Minibinder design against UPF0235 protein ENN85_05620

A methionine in a loop, the first of two in a row, marks this site on UPF0235 protein ENN85_05620 from Methanomicrobiales. Around it lie a short glutamate-threonine-glycine turn and several acidic side chains. All structures and binding effects here are computed predictions, not measurements.

Target sequence: MFAQAIQEDETGAIISLDVSPGARKDRFPAGYNEWRKSISCQIRAPPVEGKANKAIQAAVASALGVPKADVAIISGATSSQKRVRIEMMTKDEVIARLSPAFAPGHAP

Starting binder: SEIERRLEAQAPEMLAIVETDLFRDRENRRAVFRFLMRLKREGKRNPKLAEMYERFLERYPAASRALAQ

The binder is a 69-residue helical protein that presents its second and third helices to the target. Each trial mutates the incumbent, the best design so far, and is compared with it.

1. R26->H. Binder R26, on helix 2, forms a salt bridge with target D70 and rests against M88. Predicted classification: affinity-reducing. The mutant has no reliable modelled pose, so its contacts are unknown. Histidine is shorter and mostly uncharged, and probably cannot replace the bridge.

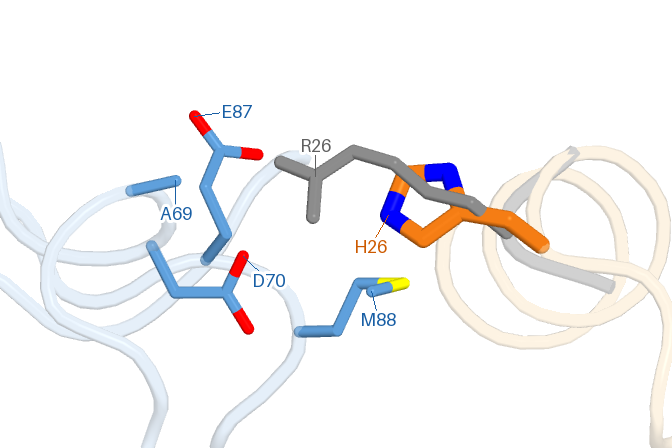
R26->H near target D70 and M88, with the old side chain gray, the new one orange and target residues blue. Each close-up shows one of several predicted models, with close polar atoms joined by dashes; the discussion ignores those that don't recur across predictions.

2. R29->H/F33->M. On binder helix 2, R29 grazes target M88, while F33 lies across E10, T11, G12, M88, M89 and T90. Against the incumbent, the predicted outcome is a large loss. The complex cannot be modelled with confidence. Removing a broad ring that spans two target loops is the likelier cause, but neither mutation is tested alone.

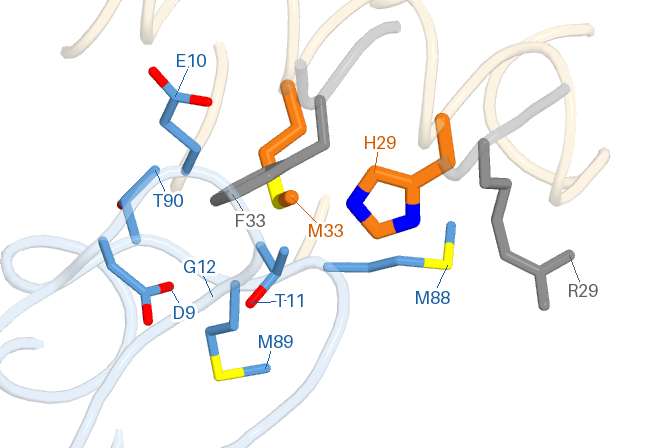
R29->H/F33->M with target D9 to G12 and M88 to T90.

3. P61->F. Binder P61, in helix 3, makes only marginal contact with target E93. With phenylalanine here, the binder's hold is expected to tighten greatly. F61 packs against M89, T90 and E93, apparently covering surface that proline cannot reach. The gain comes although binder R41 loses its bridge to E10 and Y60 its hydrogen bond to the M88 backbone. This design becomes the incumbent.

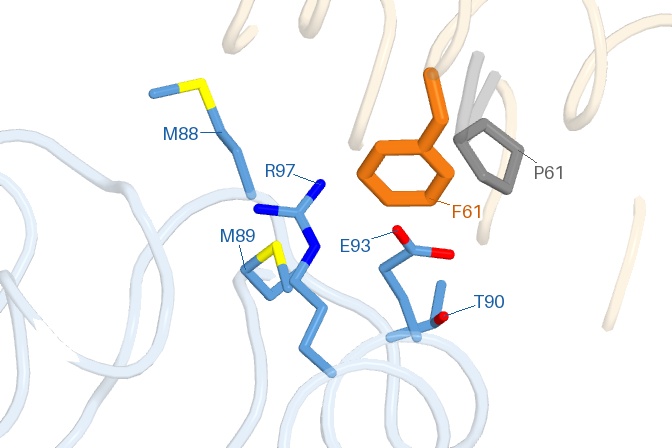
P61->F beside target M89, T90 and E93.

4. E13->I/A68->Y. Neither binder E13, on helix 1, nor A68, at the end of helix 3, has a steady target contact. The pair is predicted to strengthen binding. I13 stays out of contact, while Y68 rests on target P67. Aromatic rings pair well with proline, making Y68 the plausible source, though it is not isolated. Both mutations carry forward.

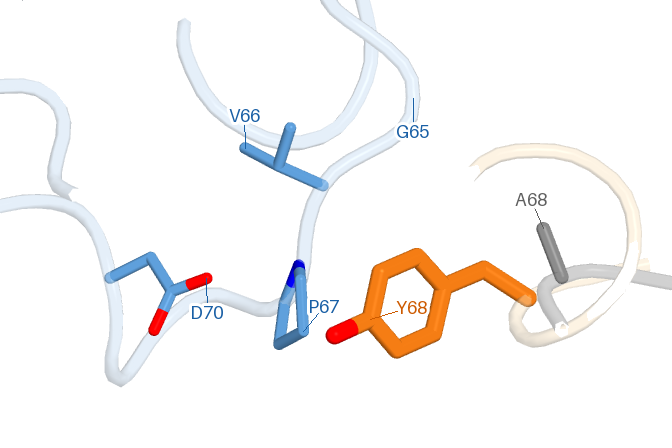
A68->Y near target G65, V66, P67 and D70.

5. F33->L/Y60->F. Binder F33 covers target T11, G12 and M88 to T90, and Y60, on helix 3, now only brushes M88. Predicted classification: strongly affinity-reducing. No dependable pose emerges. Leucine is hydrophobic but lacks the flat face that probably suits the surface around G12. Losing the Y60 hydroxyl, an earlier partner of the M88 backbone, may also contribute.

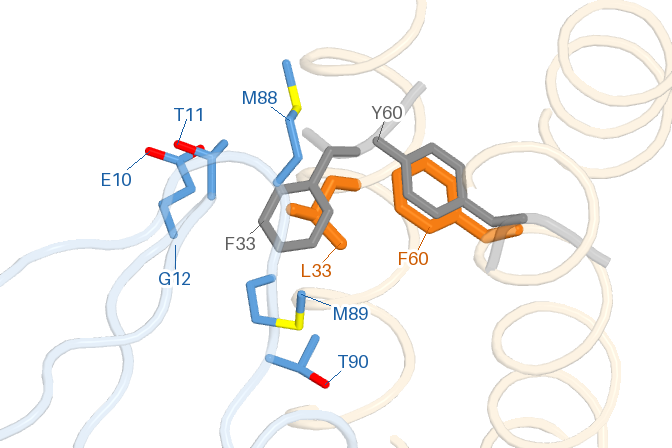
F33->L/Y60->F with target E10 to G12 and M88 to T90.

6. R41->A. In the incumbent, binder R41 on helix 2 again forms a salt bridge with target E10. The computed outcome is a loss. A41 makes no lasting contact, which suggests that the charge pair is useful, even though trial 3 improves without it.

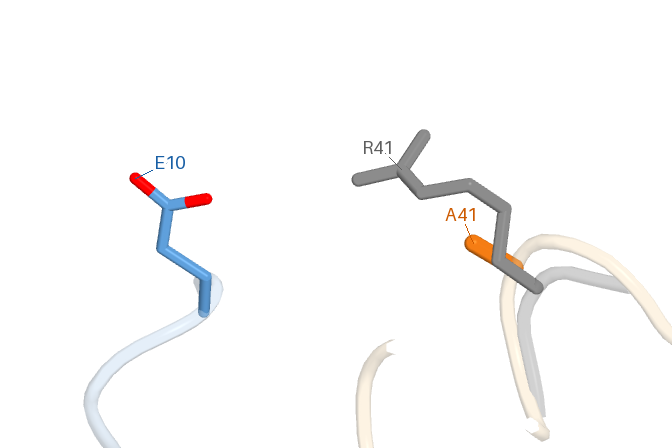
R41->A opposite target E10.

7. F61->E. Binder F61 sits against target M89, T90 and E93. With glutamate in its place, the hold is predicted to loosen. E61 hydrogen-bonds to T90 but brings a negative charge close to E93. Repulsion and lost packing seem to outweigh that bond and the contacts gained elsewhere: binder F33 with E10, Y60 with the M88 backbone and Y68 with D70.

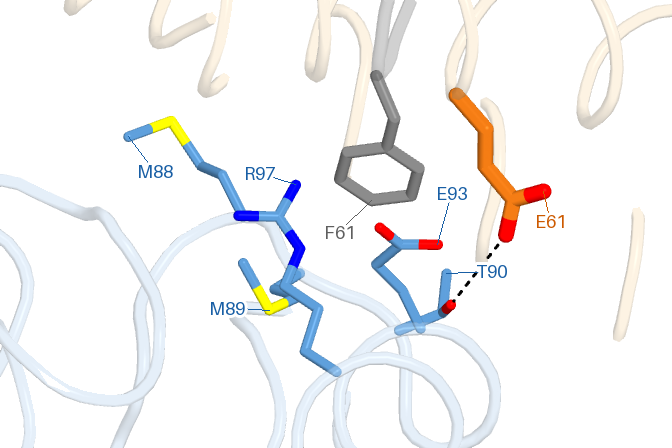
F61->E near target M89, T90, E93 and R97.

8. M14->F. Binder M14, on helix 1, has no regular contact with the target. The mutation is predicted to leave binding about unchanged. F14 makes none either, so the added ring presumably has no target surface to cover. The incumbent stays.

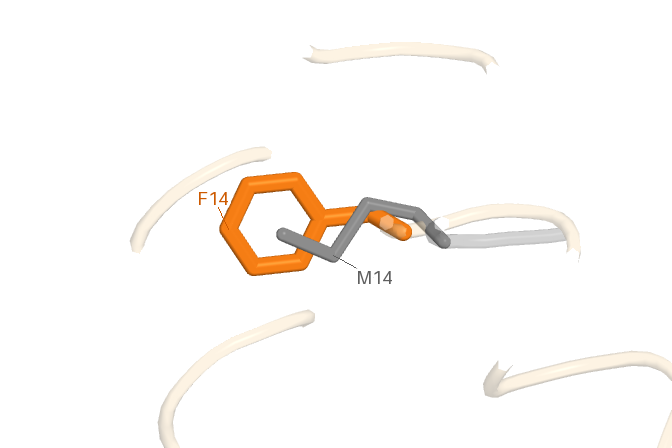
M14->F, with no target residue near enough to draw.

9. K40->I. Binder K40, on helix 2, forms a salt bridge with E8 on a target strand. Predicted classification: strongly affinity-reducing. I40 only skims T90. A short, branched hydrocarbon cannot pair with a carboxylate, and the size of the drop suggests that this bridge is an important anchor.

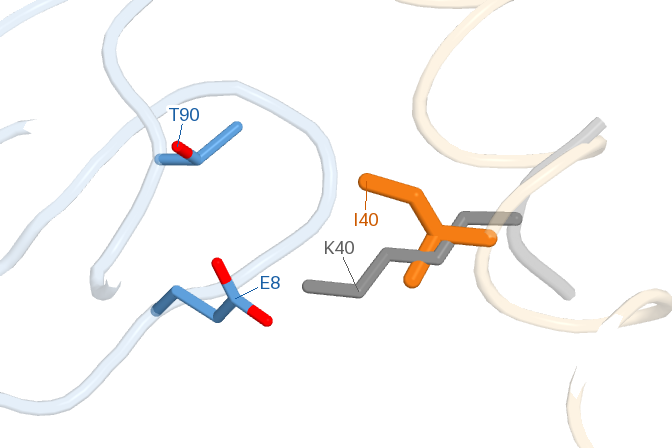
K40->I with target E8 and T90.

10. R24->K/A50->N. Binder R24, in a loop, and A50, on helix 3, both lack steady target contacts. Relative to the incumbent, the predicted outcome is a wash. K24 and N50 also stay off the interface, which probably explains the tolerance, although F33 picks up target E10. Neither mutation is kept.

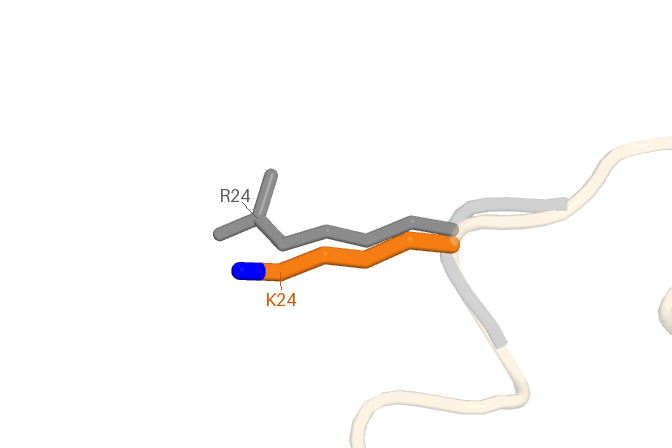
R24->K, with no target residue within drawing range.

11. F33->D/F61->P. Binder F33 spans the target's T11–G12 turn and M88 to T90, while F61 covers M89, T90 and E93. With both replaced, the hold is expected to loosen sharply. The modelled placement is unreliable. Proline undoes the favorable mutation of trial 3, and aspartate likely adds a penalty by putting charge on a packing surface near E10.

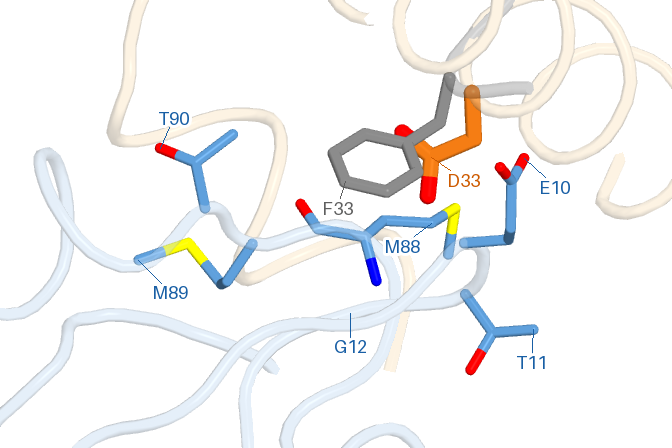
F33->D, with the variant laid onto the earlier design's pose, beside target E10 to G12 and M88 to T90.

12. R29->I/Y68->Q. Binder R29 lightly touches target M88, and Y68 lies on P67. The pair is predicted to weaken binding greatly. I29 packs against M88, but Q68 merely grazes G65 and P67. Binder F33 gains contact with E10, and Y60 regains its bond to the M88 backbone. Losing the ring on P67 may matter, as may removing a positive charge near an acidic site, but the contacts do not fully explain so large a drop.

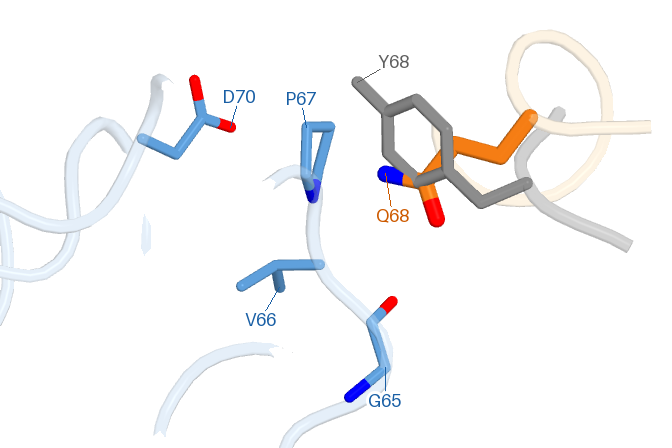
Y68->Q near target G65, V66, P67 and D70.

13. R65->Y. Binder R65, on helix 3, bridges to target E93 and lies against R97 despite their like charges. Predicted classification: affinity-reducing. Y65 keeps no steady contact, while binder F33 again reaches E10 and Y60 bonds to the M88 backbone. The bridge and packing of arginine appear to be worth more than any repulsion from R97.

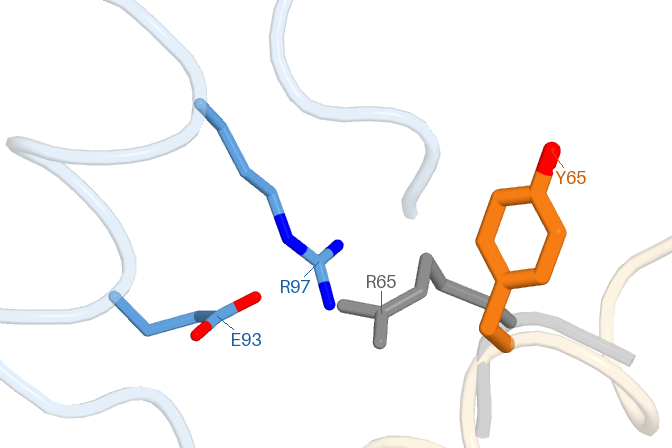
R65->Y facing target E93 and R97.

14. R30->Q/L36->S. On binder helix 2, R30 makes glancing contact with target E87 and M88, and L36 has no steady partner. The computed outcome is roughly a wash. Q30 packs on M88, S36 remains out of contact, and binder L57 now meets T90. Both sites seem peripheral, though opposing effects could cancel. The incumbent is retained.

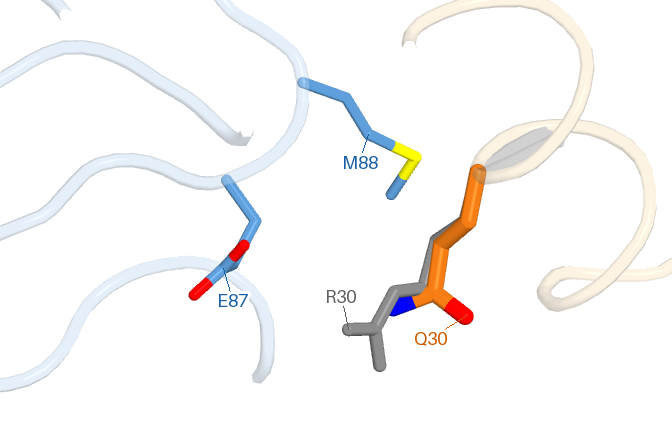
R30->Q beside target E87 and M88.

15. R26->Y. In the incumbent, binder R26 still pairs with target D70. With tyrosine here, the hold is predicted to loosen. Y26 packs against M88, as does binder R29, and F33 touches E10, but the salt bridge is gone. Together with trial 1, this suggests that a long, positive side chain serves better here than a ring.

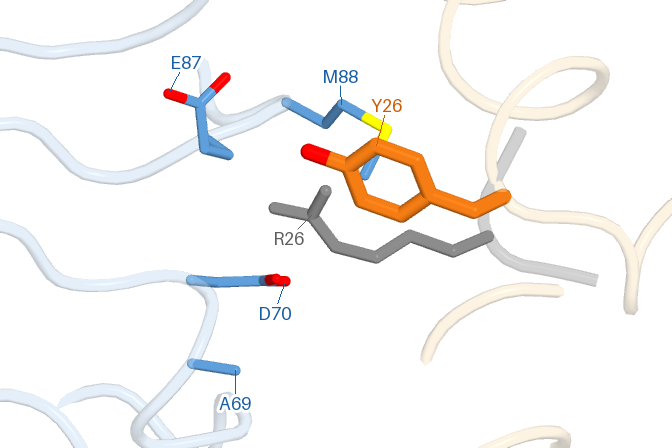
R26->Y near target A69, D70, E87 and M88.

16. F33->K/F61->M. Binder F33 and F61 share target M89 and T90, with F33 extending to T11, G12 and M88, and F61 to E93. The pair is predicted to weaken binding severely. No trustworthy pose results. Two flexible chains, one of them charged, probably cannot reproduce the packing of two rigid rings, though their separate costs are unknown.

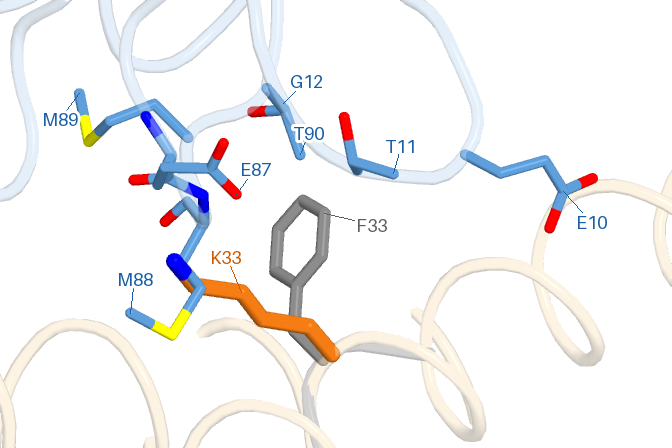
F33->K, with the variant laid onto the earlier design's pose, near target E10 to G12 and E87 to T90.

The best design is the one from trial 4, carrying E13->I/P61->F/A68->Y. It is predicted to bind far better than the start, and its interface is modelled with confidence.

Final binder: SEIERRLEAQAPIMLAIVETDLFRDRENRRAVFRFLMRLKREGKRNPKLAEMYERFLERYFAASRALYQ

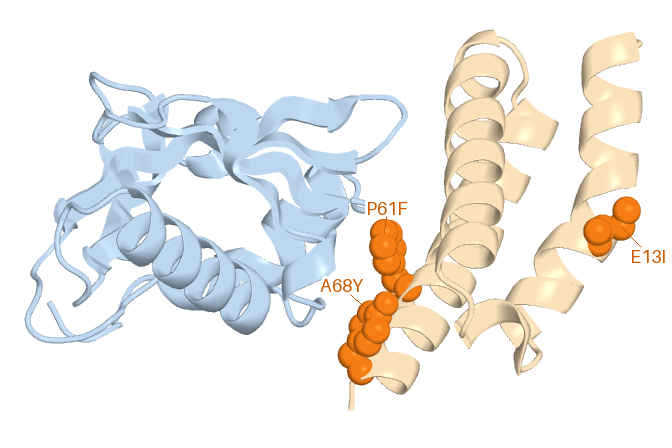
The final complex, with the target pale blue, the binder pale orange and the side chains that differ from the start as orange spheres.

The predictions favor aromatic packing on the target's M88 to T90 loop, bordered by positive charges. Binder position 61 does best with phenylalanine, ahead of proline or glutamate. F33 appears central too: every variant replacing it fares much worse, although each carries a second mutation. Y68 on target P67 looks helpful, with the same caveat. Binder M37 packs on E10 and T90 but is untested.

Around these, the predictions favor long basic side chains on the binder: K40 for target E8, R41 for E10, R26 for D70 and R65 for E93, with K40 the costliest to replace among those tried. They disfavor trading these bridges for neutral side chains, placing an acid beside E93, or giving up the central rings. The mutations tried at binder positions 14, 24, 30, 36 and 50 make little predicted difference.